# Designing a minibinder for bleomycin resistance protein

The binder covers a patch of bleomycin resistance protein where strands display leucines among basic residues, bordered by loops offering glutamates, backbone groups and a tryptophan. All structures and binding outcomes here are computed, not measured.

Target sequence: MLISTCGILPVRDLDVTAEFYTKLGFKETGRWTGSGYLIMVMDTVEVHFAHNPENDPATSQCAIYIRTDDVDTLSAHIETLGIPAEGFPRFKPAEDKSWEMRELHLLDPDGNLLRIGQFM

Starting binder: GLQEKKRELKLEIGSMLSQLDVFGFRQFKAPAAILNEAKSLMASLEALLKQLAAADASSRVDELKAQADVVRAKGREFLAKNAGKNYDKNQ

The two are predicted to dock like this:
């Protein structure tokens, strides 16, 4: 029986990443500064981060998809953080998509995409 | 059967739609011609989704799949050419 999976996302600065994801509602559950690794958890969702000083947010293609049972509450929370609609980080609030998902889209400071969606 | 065909095609179209939507979000500073091409591909796929919802025969779904395959191929070529580029370099 497989138990779980989690993303491992490249980031340039573990402190910046931890601060950003803490504002989203994640909690830091592990950090190994010598090997450049960070683990953040929110609810049952676990995401890992690997230090990569060469990462370029503008050309990143890294993404994770997160399912939620209440995308609107999360979208409203993120909206209060003042994340702009351009640059890194970047936020687009939840909206209905033509593929029958209600999704919000978020780029973290390193250009990693979080697609967070709820079935319509 | 008919409903299985419709579900499979809807998933194929939805997959390309989501990739084009993400392109617009990530690469929103791309030249207007590039962004408009992505929007045009999405509009074509969305029109096919509406026709698919109304389809009541397997032969109609086969026709829609042939049309969708053409648009999806253009979408893959568009993404291969345009995704992952730094359009912010002149900021």
């Amino acid at each position: 029986m497989l138990i779980s999976t989690c993303g491992i996302l490249p980031v340039r600065d573990l402190d910046v990443t931890a601060e950003f994801y803490t504002k989203l509602g994640f909690k830091e559950t592990g950090r190994w500064t010598g090997s450049g690794y960070l683990i953040m958890v929110m609810d049952t969702v676990e995401v890992h981060f690997a230090h990569n000083p060469e990462n370029d947010p503008a050309t990143s293609q890294c993404a994770i998809y997160i399912r939620t049972d209440d995308v609107d509450t999360l979208s409203a929370h993120i909206e209060t953080l003042g994340i702009p609609a351009e640059g890194f980080p970047r936020f687009k609030p939840a909206e209905d998509k033509s593929w029958e998902m209600r999704e919000l889209h978020l780029l973290d400071p390193d250009g990693n995409l979080l697609r967070i969606g709820q079935f319509m | 059967g008919l409903q299985e065909k419709k579900r499979e095609l809807k998933l194929e179209i939805g997959s390309m739609l989501s990739q084009l939507d993400v392109f617009g979000f990530r690469q929103f500073k791309a030249p207007a011609a590039i962004l408009n091409e992505a929007k045009s591909l999405m509009a074509s796929l969305e029109a096919l989704l509406k026709q698919l919802a109304a389809a009541d025969a397997s032969s109609r779904v086969d026709e829609l799949k042939a049309q969708a395959d053409v648009v999806r191929a253009k979408g893959r070529e568009f993404l291969a050419k345009n995704a992952g580029k730094n359009y912010d370099k002149n900021q």

Each variant is made from, and compared with, the best design so far, called the template. Residues belong to the binder unless marked as the target's.

## The end of helix 1 and its surroundings

What does Phe25Met/Arg26Ala/Gln27Trp/Glu46Leu do to the starting design?

Prediction: It ranks far worse and cannot be placed reliably. In the template, Phe25 lies against target Leu106, Leu107 and Leu113, while Arg26 hydrogen-bonds to the backbone of target Ser60, Cys62 and Gly111. Replacing both plausibly removes important anchors.

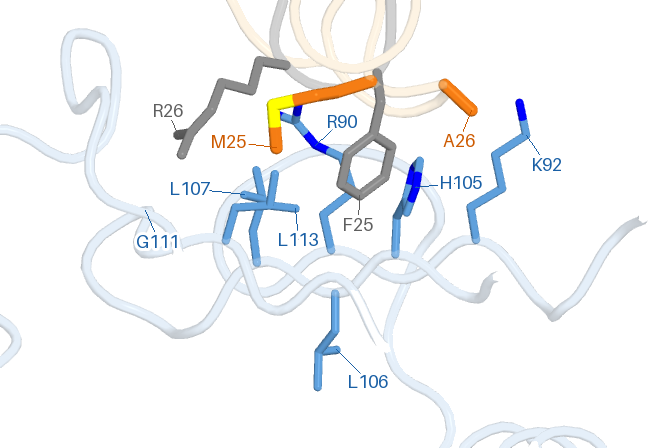
Phe25Met/Arg26Ala overlaid on the template's pose near target Arg90 and Leu107, with old side chains gray, new ones orange and target residues blue. These views use one predicted model apiece and draw its polar contacts as dashes; the discussion ignores those that don't recur across predictions.

How does Lys10Gln/Val22Phe/Lys29Arg/Lys85Gly fare?

Prediction: Predicted affinity is much lower. Phe22 adds contact with target His105, but the salt bridges from Lys10 to target Glu100 and Lys29 to target Glu86 disappear. Arg26 also loses contacts, perhaps because the bulky ring shifts the helix.

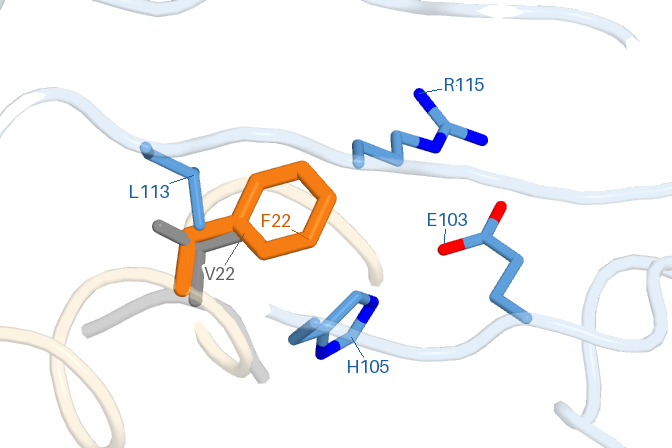
Val22Phe beside target His105, Leu113 and Arg115.

What follows from Lys10Glu/Arg26Tyr/Phe28Glu/Gly84Tyr?

Prediction: The variant is far inferior by the score. Tyr26 still bonds to the target backbone, and Glu28 pairs with target Arg90. However, Glu10 and Glu28 sit near target Glu100 and Glu86 respectively, suggesting charge repulsion.

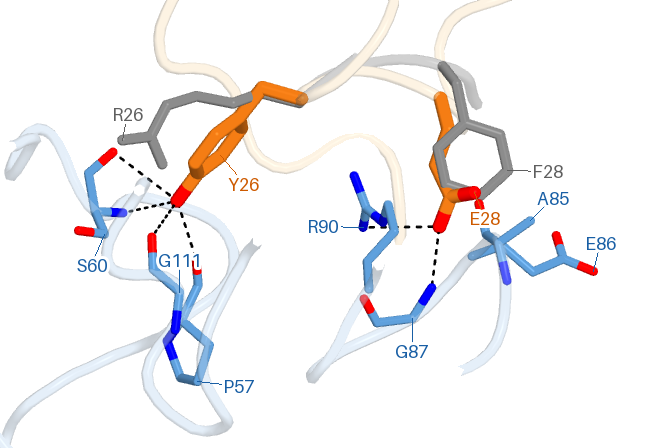
Arg26Tyr/Phe28Glu with target Ser60, Glu86 and Arg90.

Where does Arg26Glu/Phe28His/Lys29Ala/Ala83His rank?

Prediction: It ranks worse. Glutamate cannot donate arginine's side-chain hydrogen bonds, so position 26 keeps only its backbone bond to target Arg90. Ala29 gives up the salt bridge, and a new bond from His83 to target Gln61 apparently fails to compensate.

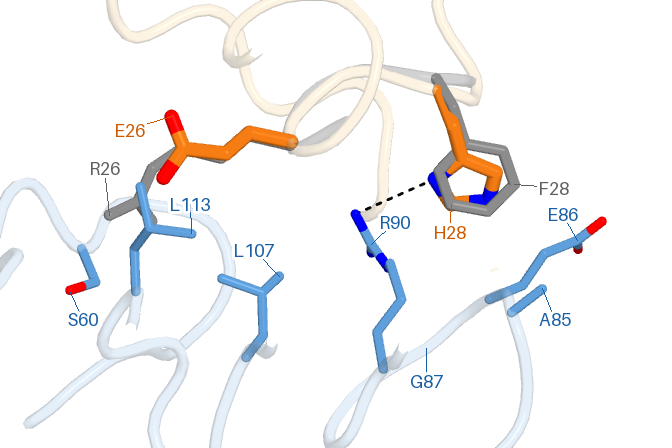
Arg26Glu/Phe28His near target Ser60, Glu86 and Arg90.

What is the effect of Phe25Ala/Gln27Lys/Gly84Ala/Asp88Asn?

Prediction: Predicted binding is greatly reduced. Ala25 retains the backbone bond to target Arg90 but none of the ring's packing across the strands. That loss probably outweighs Lys27's new bond to the backbone of target Ala58.

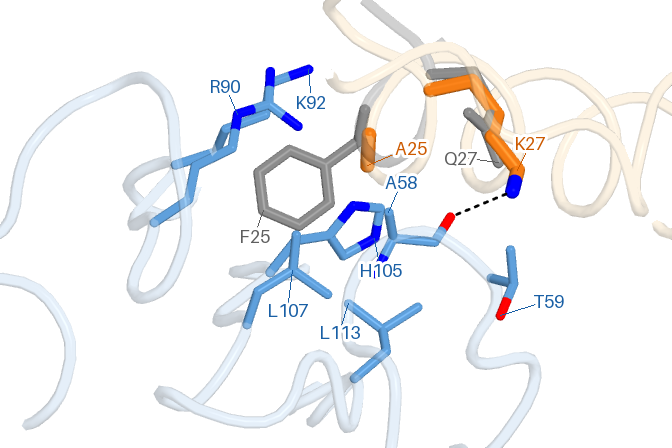
Phe25Ala/Gln27Lys with target Ala58, His105 and Leu107.

How does Gly14Arg/Val22Asn/Glu46Leu/Lys85Tyr compare?

Prediction: It is predicted to be very damaging, and no dependable complex emerges. Polar asparagine may suit target Leu113 less than valine does, and Leu46 cannot replace glutamate's hydrogen bond to target Ser98, but neither effect is isolated.

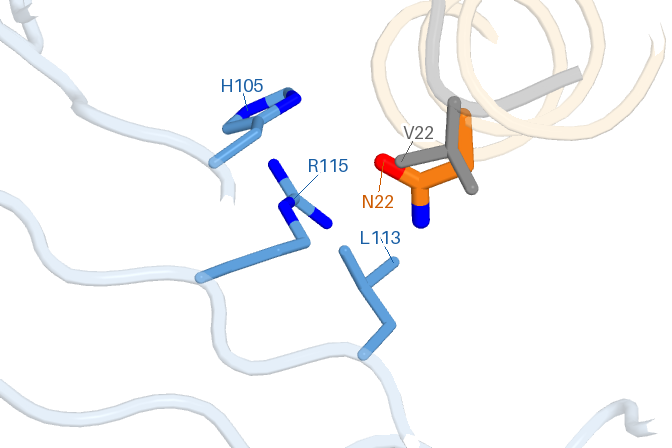
Val22Asn with target His105, Leu113 and Arg115.

And Phe25Glu/Glu46Ser/Gly84Leu/Lys85Leu?

Prediction: This variant ranks far worse, with its placement uncertain. Glutamate would bring a charge against the target leucines that Phe25 covers, where shedding water is likely costly.

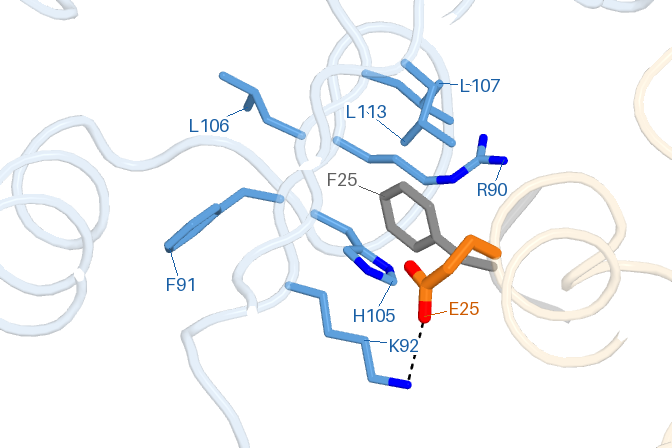
Phe25Glu with target Leu106, Leu107 and Leu113.

## The binder's loops and the middle of helix 1

What happens with Phe28Lys/Leu48Ile/Asn86Pro/Lys89Arg?

Prediction: Predicted binding is improved, and this becomes the template. Where Lys89 has no lasting contact, Arg89 forms a salt bridge with target Asp56 and rests on target Ala58. Lys28 exchanges aromatic packing for a bond to the backbone of target Ala85, position 86 moves from target Ala58 to Thr59, and Ile48 stays off the interface. The new polar links may explain the gain.

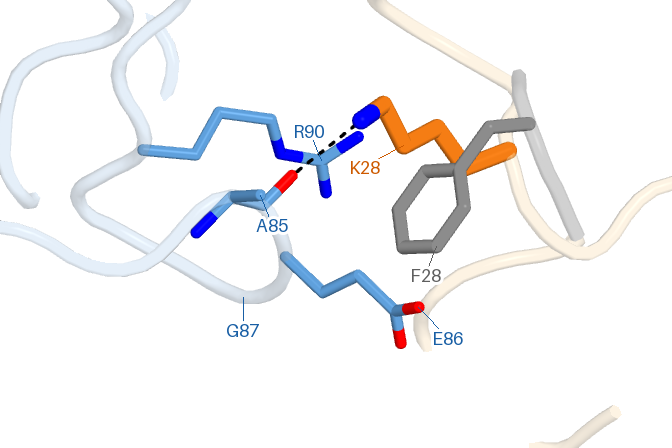
Phe28Lys beside target Ala85, Glu86 and Arg90.

How does this template respond to Gly14Tyr/Ser18Thr/Phe25Gln/Arg89Gln?

Prediction: Predicted affinity is lower. Tyr14 gains packing against target Trp99 and Glu100, but Gln25 leaves the target leucines, and Gln89 offers target Asp56 a hydrogen bond instead of a salt bridge. The losses seem to dominate.

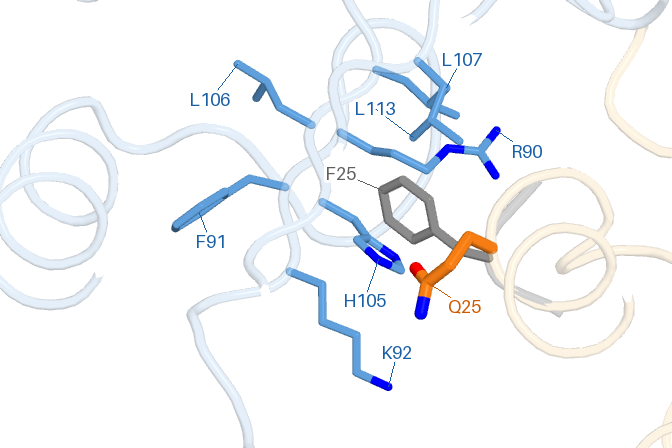
Phe25Gln among target Lys92, His105 and Leu107.

What comes of Gly14His/Gln27Ser/Asn36Asp/Val70Ala?

Prediction: It is superior by the score, and all four mutations carry forward. Gly14 only grazes target Trp99, whereas His14 bonds to that residue's backbone and lies against it and target Glu100. The other mutated residues make little or no contact, so His14 is the likeliest contributor, though it is not tested alone.

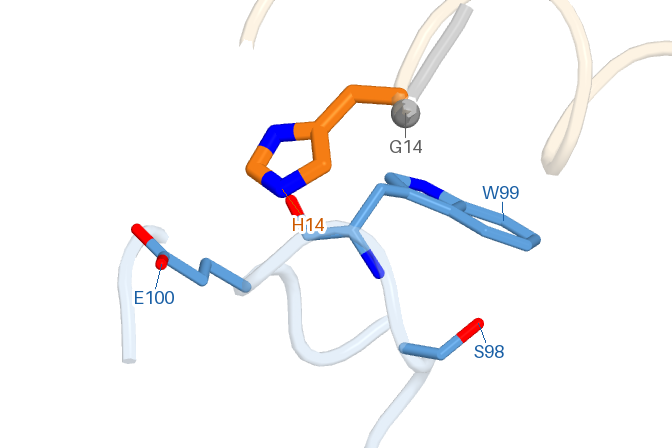
Gly14His beside target Ser98, Trp99 and Glu100.

Where does Ser18Thr/Val22Leu/Leu49Ala/Arg89Val stand?

Prediction: It ranks much worse. Leu22 touches more of the strands, but Thr18 lacks serine's hydrogen bond to target Arg115, and Val89 cannot pair with target Asp56. Extra nonpolar contact appears a poor exchange for these links.

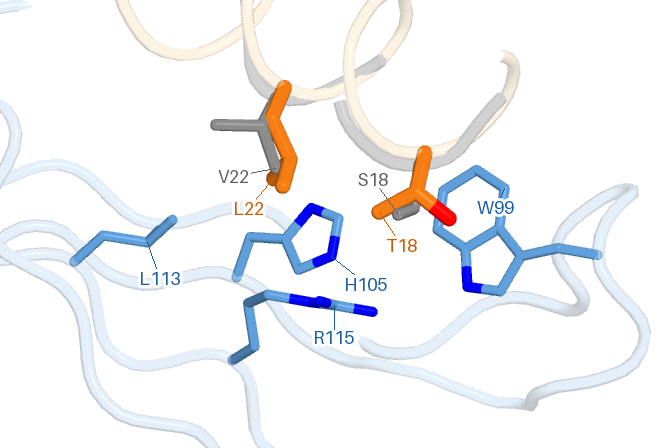
Ser18Thr/Val22Leu near target Trp99, Leu113 and Arg115.

What about Glu12Gln/His14Phe/Gln51Met/Arg89Lys?

Prediction: Predicted binding is essentially unchanged, and the template stays. Phe14 preserves the packing without histidine's hydrogen bond, suggesting that bond is dispensable. Lys89 here keeps the salt bridge to target Asp56, while positions 12 and 51 have no stable target contact.

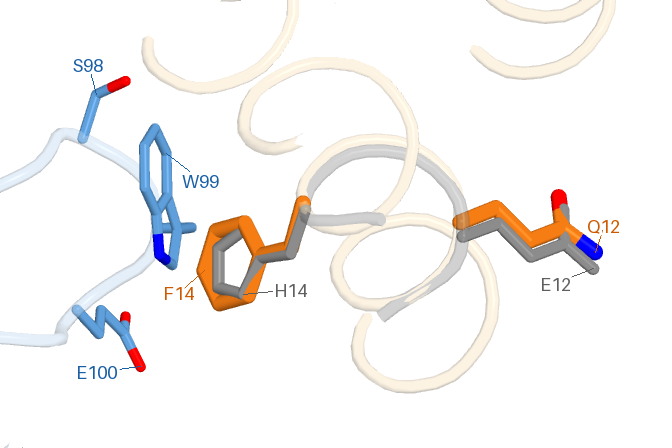
Glu12Gln/His14Phe with target Ser98, Trp99 and Glu100.

## The target's strands and neighbouring loops

How does Leu17Ala/Phe25His/Ser27Lys/Arg89Lys perform?

Prediction: The combination is predicted to be strongly damaging. His25 still meets target His105 but misses the target leucines, so a smaller, more polar ring seems insufficient. Ala17 also loses contact with target Ser98, while Lys89 keeps its salt bridge.

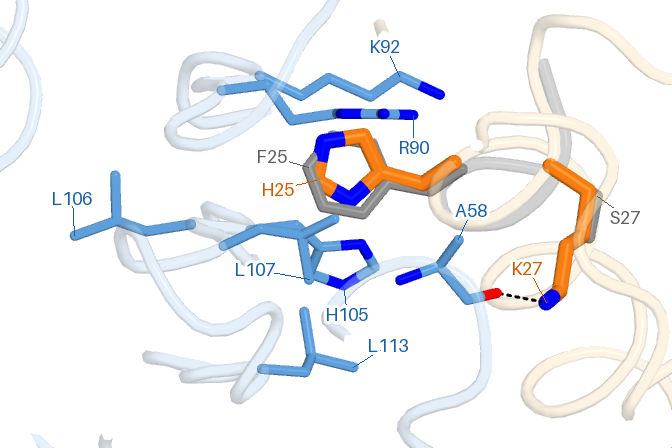
Phe25His/Ser27Lys near target Ala58, His105 and Leu107.

What does Arg26Trp/Lys29Tyr/Asp88Val/Arg89Tyr bring?

Prediction: Predicted affinity is far lower. Trp26 packs broadly and still bonds to target Ser60 and Gly111. Yet positions 29, 88 and 89 lose their salt bridges to target Glu86, Arg90 and Asp56 respectively, which may matter more than the added packing.

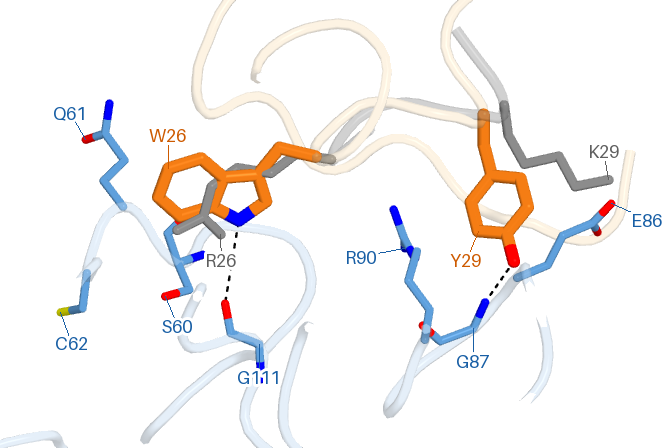
Arg26Trp/Lys29Tyr with target Ser60, Glu86 and Gly111.

How does His14Phe/Arg26Met/Glu46Arg/Ala83Ser rank?

Prediction: It is inferior by the score. Met26 reaches target Leu107 and Leu113 but forfeits arginine's side-chain hydrogen bonds, and position 46 no longer bonds to target Ser98. Since Phe14 appears in a tolerated variant, these losses are the likelier causes.

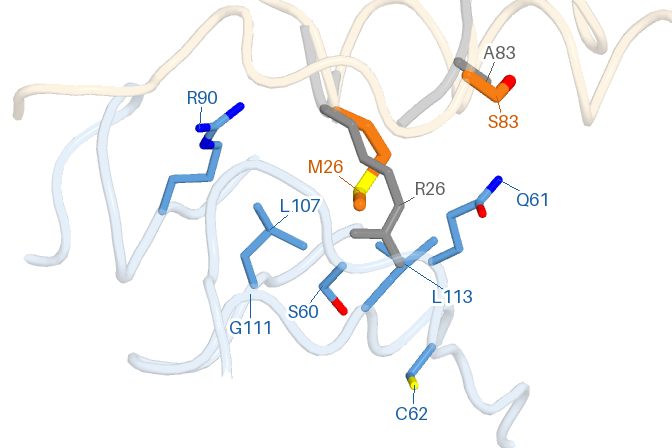
Arg26Met/Ala83Ser near target Gln61, Leu107 and Leu113.

What results from Lys10Val/Arg26His/Asp88Asn/Arg89Gln?

Prediction: Predicted binding is sharply reduced. Salt bridges to target Glu100, Arg90 and Asp56 vanish, and the shorter His26 makes none of arginine's bonds to the target backbone. These losses probably add up.

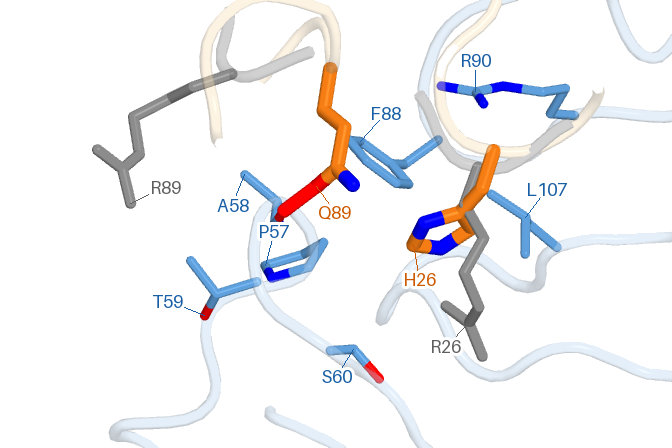
Arg26His/Arg89Gln with target Ala58, Ser60 and Arg90.

## The whole interface

The best design ranks far better than the start and combines Phe28Lys/Leu48Ile/Asn86Pro/Lys89Arg with Gly14His/Gln27Ser/Asn36Asp/Val70Ala.

Final binder: GLQEKKRELKLEIHSMLSQLDVFGFRSKKAPAAILDEAKSLMASLEAILKQLAAADASSRVDELKAQADAVRAKGREFLAKNAGKPYDRNQ

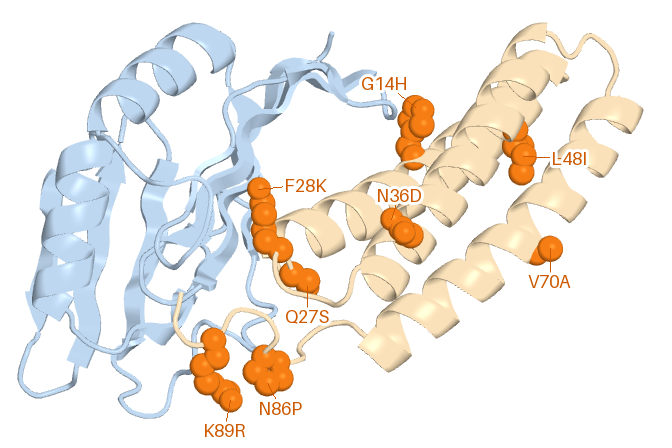
The final complex, with the target pale blue, the binder pale orange and side chains that differ from the start as orange spheres.

Because mutations come in groups, each position's needs are inferred. At the centre, the predictions favor Phe25, a nonpolar ring over the target's leucines, and Arg26, a long hydrogen-bond donor reaching the target backbone. Every variant replacing either ranks worse. Along helix 1, they favor compact Val22, Ser18 beside target Arg115, and histidine or phenylalanine at position 14 against target Trp99.

Around the rim, they favor complementary charges: Lys10 for target Glu100, Lys29 for target Glu86, Asp88 for target Arg90, and arginine or lysine at 89 for target Asp56. Glu46 adds a hydrogen bond to target Ser98. The predictions argue against small or polar residues at 25, bulkier ones at 22, acids beside the target's glutamates, and trading salt bridges for extra packing.